The target is a bacterial tetratricopeptide repeat protein: MRDDRLIEVVELLARGAWQEAHGIVQQDKSPEAAWLHGIVHTLEGDIENARHWYREANRTFPGAEAVQGEIATAREVLMAKDRHVE

The starting binder is a nanobody, numbered sequentially along its chain: QVQLVESGGGLVQAGGSLRLSCAASGSTSNINNMGWYRQAPGKQRELVAVIFKIGVKMYADSVEGRSTISSDNAKNTVYLQLSSLKPEDTAVYYCNAVVKGGSISDRAINYWGQGTQVTVSS

Predicted structure:
Amino acid sequence: MRDDRLIEVVELLARGAWQEAHGIVQQDKSPEAAWLHGIVHTLEGDIENARHWYREANRTFPGAEAVQGEIATAREVLMAKDRHVE
Amino acid sequence: QVQLVESGGGLVQAGGSLRLSCAASGSTSNINNMGWYRQAPGKQRELVAVIFKIGVKMYADSVEGRSTISSDNAKNTVYLQLSSLKPEDTAVYYCNAVVKGGSISDRAINYWGQGTQVTVSS
Repeated sequence: MRDDRLIEVVELLARGAWQEAHGIVQQDKSPEAAWLHGIVHTLEGDIENARHWYREANRTFPGAEAVQGEIATAREVLMAKDRHVE
Repeated sequence: QVQLVESGGGLVQAGGSLRLSCAASGSTSNINNMGWYRQAPGKQRELVAVIFKIGVKMYADSVEGRSTISSDNAKNTVYLQLSSLKPEDTAVYYCNAVVKGGSISDRAINYWGQGTQVTVSS
């Protein structure tokens, strides 16, 4: 259930829908949600807040120019976890 | 307040190309991202392309490889170059601008243009 919602978040981010993605991630305290939350703020252009959420996720903020790669990596990570849980 | 005016639509043959323009005026300094959406009759409005103030560009899967979004900040204008057009691309294309609030909890405000018709004949 929670992983399904985070997969939805990453698909929203892949389409640039950061505001809708924000509405979902702000309800989740997991490190994965914090990572996606950092990506939301990267697209929003709030880089200070993006760094904050990357810290909450125990990840190094890679710079705004890396956001497409981050979305792709997050999709792969979350899809691997979903397959493992089955 | 932001006003958006689209131009460049029209009738084009399949396989052809078009360049859409969207000029923004008014209070443009707080625009976070600008983009293009399209709506065919009887369908929901869907993303085509978006460009963010940070320079990131994103495209819907249906147009990836066939479209390029770009901006001219001096003119407050964004462009959508469409190529290899298909009849399925026939739609009204809308420009969108998102203006973010001053804090994380403020709702962003979406502005929309009136739309420009693109018709792709087979």

All structures and binding effects described here are predicted by computation, and none is measured.

What happens on changing the binder's isoleucine 54 to valine? Ile54, in CDR2, rests against the target's Thr42. The mutant ranks lower than the parent sequence, meaning the best design so far. It has no reliable pose, so any reason is tentative, but valine is one carbon shorter and may not reach as well.

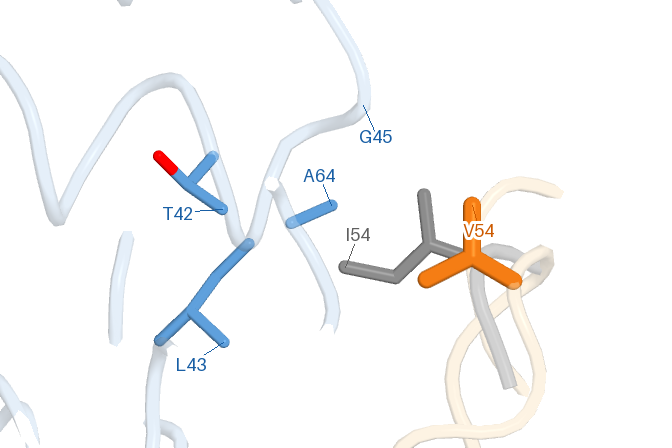
Isoleucine 54 to valine, overlaid on the parent's pose near Thr42 and Leu43, with the old side chain gray, the new one orange and target residues blue. Each close-up shows one of several predicted models, with close polar atoms joined by dashes; the text counts only contacts that most of the models share.

How about isoleucine 54 to threonine? Starting from the same contact with the target's Thr42, this edit underperforms badly in silico. Again the pose is uncertain. Threonine is about valine's size but carries a hydroxyl, which suggests that polarity adds to the cost of shortening.

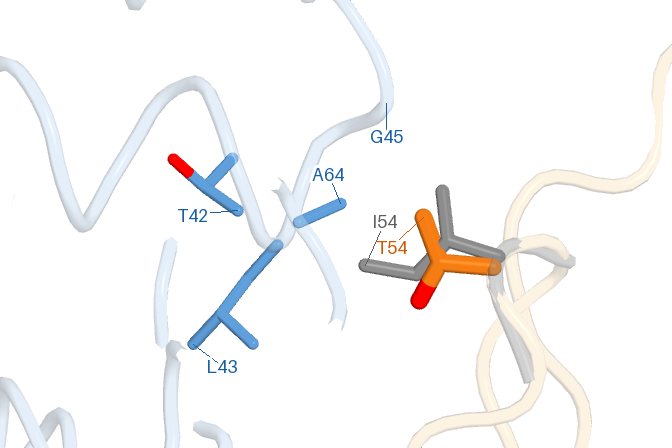
Isoleucine 54 to threonine, overlaid on the parent's pose near target Thr42 and Leu43.

What does isoleucine 104 to glutamate do in CDR3? The binder's Ile104 lies against the target's His41. The ranking hardly moves, so isoleucine stays. Glu104 finds no lasting partner, implying that the original contact contributes little.

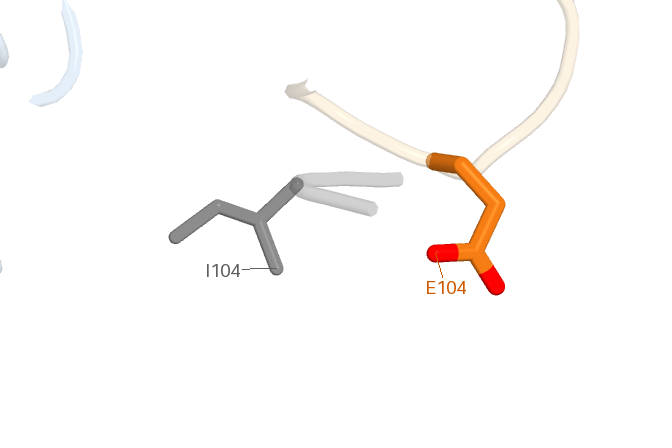
Isoleucine 104 to glutamate, with the old binder overlaid on the new pose and no target residue near enough to draw.

What comes of phenylalanine 52 to proline? This CDR2 ring contacts the target's Gly16, Trp18 and Leu43. The edit is expected to hurt binding. No dependable pose emerges, though proline probably cannot cover that largely nonpolar patch and may also distort the binder's backbone.

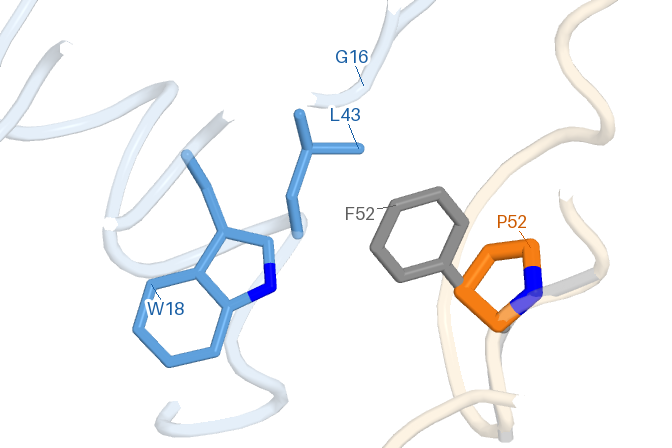
Phenylalanine 52 to proline, overlaid on the parent's pose beside target Gly16, Trp18 and Leu43.

And isoleucine 104 to leucine? This edit also replaces the side chain resting on the target's His41. The mutant ranks level with the parent sequence and is not kept. Leu104 only grazes the target's His22, His41 and Glu44, consistent with a tolerant position at the edge of the interface.

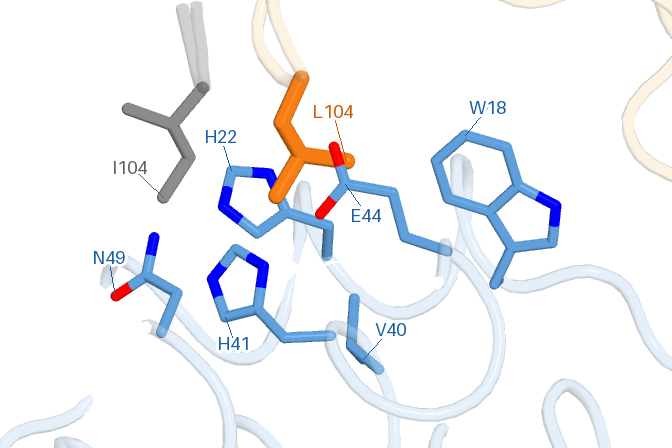
Isoleucine 104 to leucine, with target residues including His22, His41 and Glu44.

How does alanine 108 to tryptophan fare? Ala108, in CDR3, just brushes the target's Gln19. The mutant outperforms in silico and becomes the parent sequence. Trp108 lies against the target's Trp18, His22 and Glu44 and hydrogen bonds to Glu44, so its broad ring probably fills space that alanine leaves empty. The pose also shifts: the binder's framework Leu47 gains the target's Gly16 and Ala17, the binder's Val50 gains Gly16, and its Ile104 leaves His41.

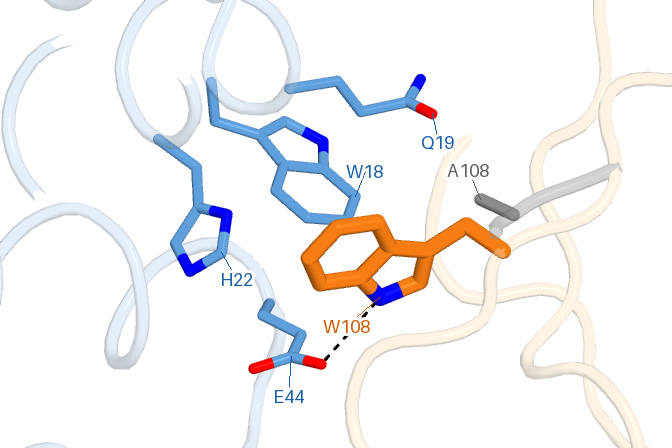
Alanine 108 to tryptophan, with target Trp18, Gln19, His22 and Glu44.

What follows from methionine 58 to alanine? In the shifted pose, this CDR2 methionine touches the target's Arg15, Gly16 and Leu43. The edit is expected to help binding and is carried forward. Ala58 retains only Arg15, so added contact does not explain the gain. A small side chain may simply let the neighboring binder residues sit more comfortably.

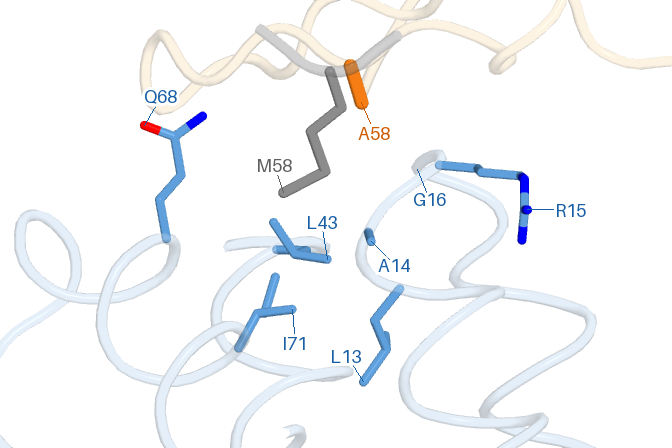
Methionine 58 to alanine, with target residues including Arg15, Gly16 and Leu43.

What is the effect of asparagine 32 to threonine in CDR1? The binder's Asn32 leans on the target's Glu44 and hydrogen bonds to its backbone. This mutant ranks far higher and takes over as the parent sequence. Thr32 still touches Glu44 without that bond, while the binder's Asn33 gains a hydrogen bond to the target's Trp18. Branched threonine may steady the loop in a shape that suits its neighbor, although one exchanged bond hardly accounts for so large a gain.

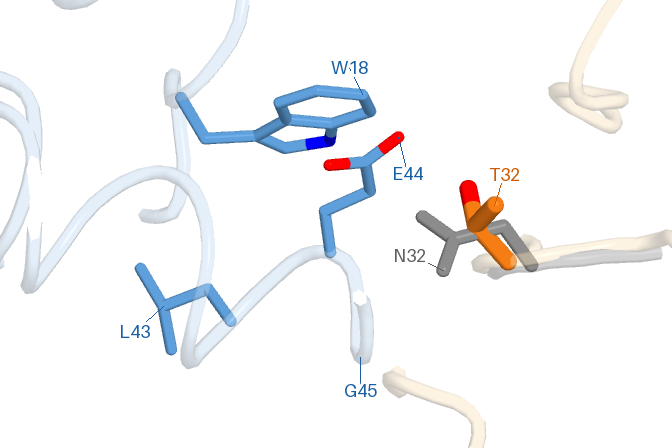
Asparagine 32 to threonine, with target Trp18, Leu43, Glu44 and Gly45.

What about isoleucine 54 to leucine? The binder's Ile54 now sits against the target's Leu43. The mutant underperforms in silico. Leu54 contacts the target's Ala64 instead, and the binder's Val56 also loses Leu43. Since the two side chains are isomers, the position of the branch seems to matter as well as size.

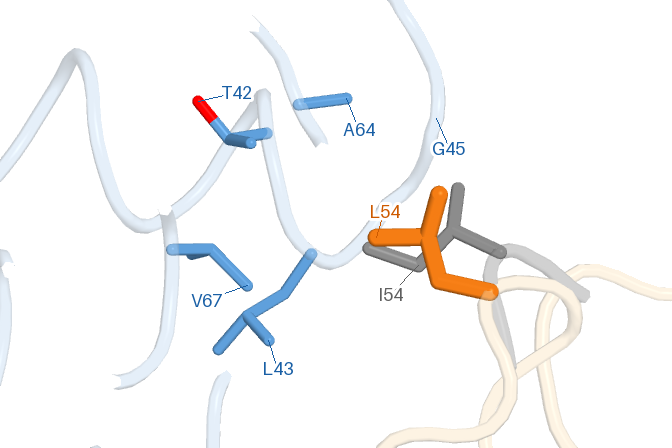
Isoleucine 54 to leucine, with target residues including Leu43 and Ala64.

How does isoleucine 54 to threonine behave in the current parent sequence? The contact at stake this time is the target's Leu43. The mutant ranks much lower. Thr54 holds no consistent contact, and the binder's Val56 again comes off Leu43. A short, polar side chain appears poorly matched to this hydrophobic spot in either background.

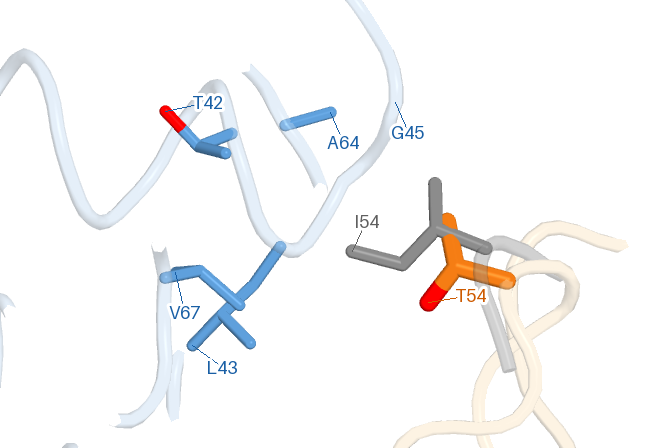
Isoleucine 54 to threonine, with target residues including Thr42, Leu43 and Ala64.

What does tryptophan 108 to proline bring? The binder's Trp108 now spans the target's Trp18, His22, His41 and Glu44, with a hydrogen bond to Glu44. The edit is expected to hurt binding severely. Pro108 touches only Trp18. The binder also loses hydrogen bonds from Asn33 to Trp18 and from Asp106 to His22, plus the salt bridge from Lys100 to Glu44, suggesting that the large ring supports the surrounding interface.

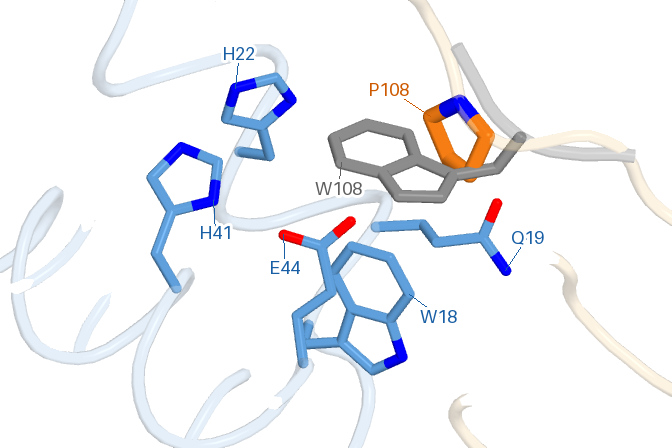
Tryptophan 108 to proline, with target Trp18, Gln19, His22, His41 and Glu44.

And tryptophan 108 to leucine? With the same ring contacts and bond to the target's Glu44 in play, the mutant falls far below the parent sequence. Leu108 reaches the target's Trp18 and Gln19, but the hydrogen bonds from the binder's Asn33 and Asp106 disappear, and its Val98 leaves Trp18. Hydrophobicity alone seems insufficient, as leucine has neither the flat surface nor the ring NH.

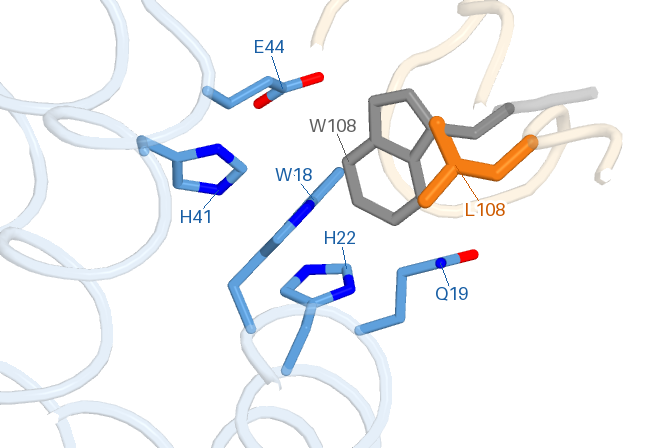
Tryptophan 108 to leucine, with target Trp18, Gln19, His22, His41 and Glu44.

Where does tryptophan 108 to alanine lead? This restores the starting residue in place of the ring lying on the target's Trp18, His22, His41 and Glu44. The mutant underperforms heavily in silico and yields no trustworthy pose. The edits at binder positions 32 and 58 apparently cannot compensate for the missing tryptophan.

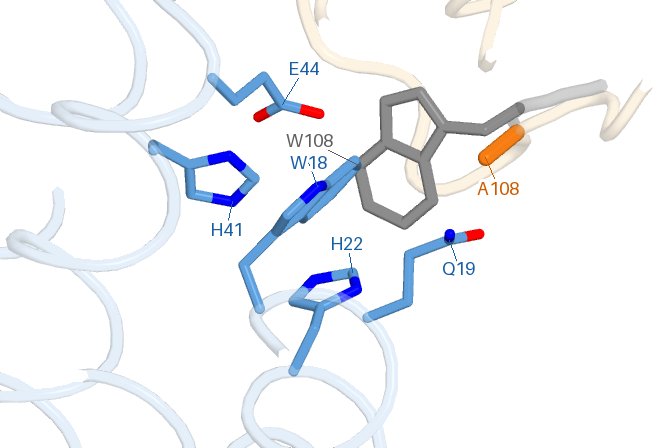
Tryptophan 108 to alanine, with target Trp18, Gln19, His22, His41 and Glu44.

What happens with serine 105 to glycine? The binder's Ser105, in CDR3, has no persistent contact with the target. The ranking is essentially unchanged, and serine stays. Gly105 makes no stable contact either, so this side chain probably matters little to the interface.

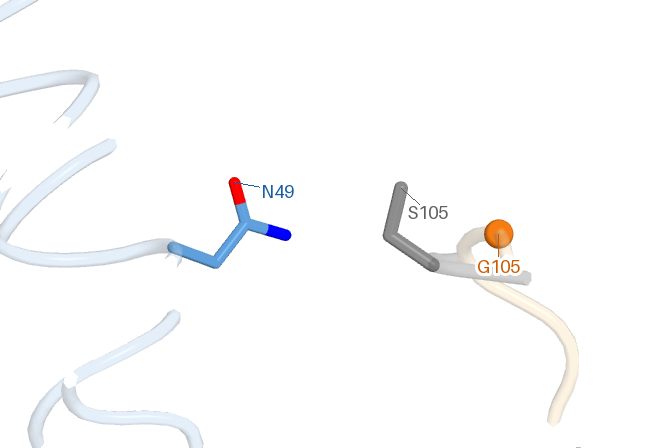
Serine 105 to glycine, near target Asn49.

How does alanine 58 to isoleucine compare? The binder's Ala58 touches only the target's Arg15. This mutant ranks lower. Ile58 adds the target's Gly16, but the binder's Val50 and Phe52 lose Gly16 and its Leu47 loses Ala17. As with methionine, bulk here seems unwelcome, perhaps because it holds the neighbors away from the target.

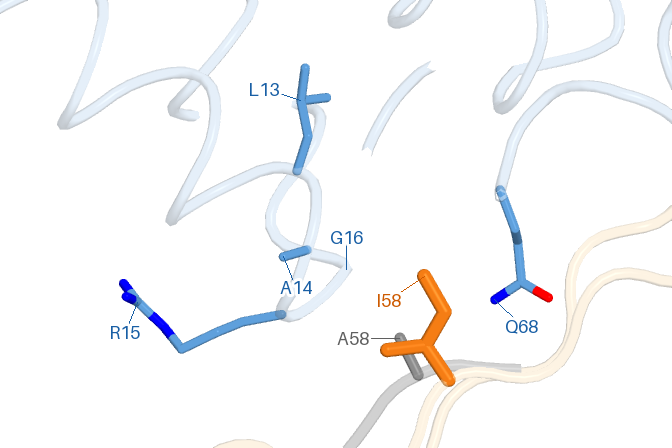
Alanine 58 to isoleucine, with target residues including Arg15 and Gly16.

What results from valine 56 to leucine? This CDR2 valine contacts the target's Leu43 and Gln68. The edit is expected to hurt binding. Leu56 keeps only Gln68, the binder's Ile54 loses Leu43, and its Asn33 loses both packing and a hydrogen bond with the target's Trp18. The binder's Trp108 gains both with the target's Gln19, but the longer side chain seems to upset more of the fit than this repairs.

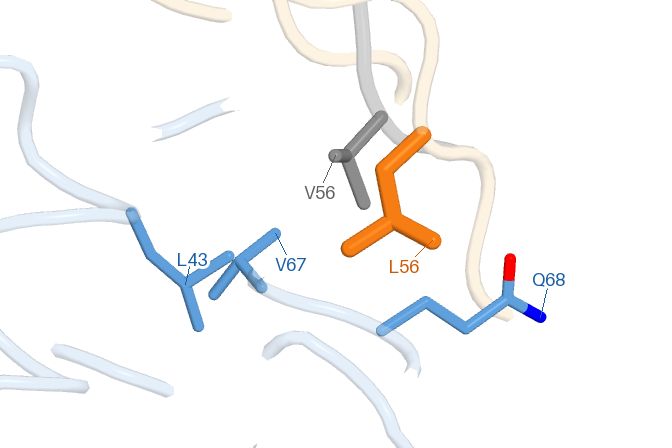
Valine 56 to leucine, with target Leu43, Val67 and Gln68.

The best design overall combines alanine 108 to tryptophan, methionine 58 to alanine and asparagine 32 to threonine. It ranks far higher than the start and has a confidently predicted interface.

Its sequence is: QVQLVESGGGLVQAGGSLRLSCAASGSTSNITNMGWYRQAPGKQRELVAVIFKIGVKAYADSVEGRSTISSDNAKNTVYLQLSSLKPEDTAVYYCNAVVKGGSISDRWINYWGQGTQVTVSS

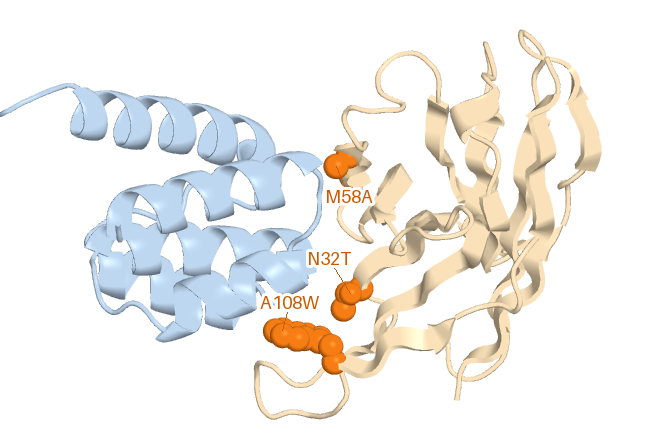
The whole final complex, with the target pale blue, the binder pale orange and side chains that differ from the start as orange spheres.

What does this target want from a binder? The predictions favor tryptophan at binder position 108, covering the target's Trp18, His22, His41 and Glu44 and hydrogen bonding to Glu44. They also favor a closely fitted hydrophobic CDR2, with Phe52, Ile54 and Val56 gathered around the target's Leu43. Position 58 does best with small alanine beside the target's Arg15, and position 32 prefers threonine to asparagine against Glu44.

Polar contacts, untested by direct edits, complete the modelled interface: binder Asn33 to target Trp18, Asp106 to His22, Asn110 to Gln19, and Lys100 in salt bridges with Glu44 and Asp46.

The predictions argue against smaller, nonaromatic residues at binder position 108, proline at 52, bulk at 58, leucine at 56, and shorter, polar or differently branched replacements at 54. Positions 104 and 105 tolerate the edits tried but gain nothing from them.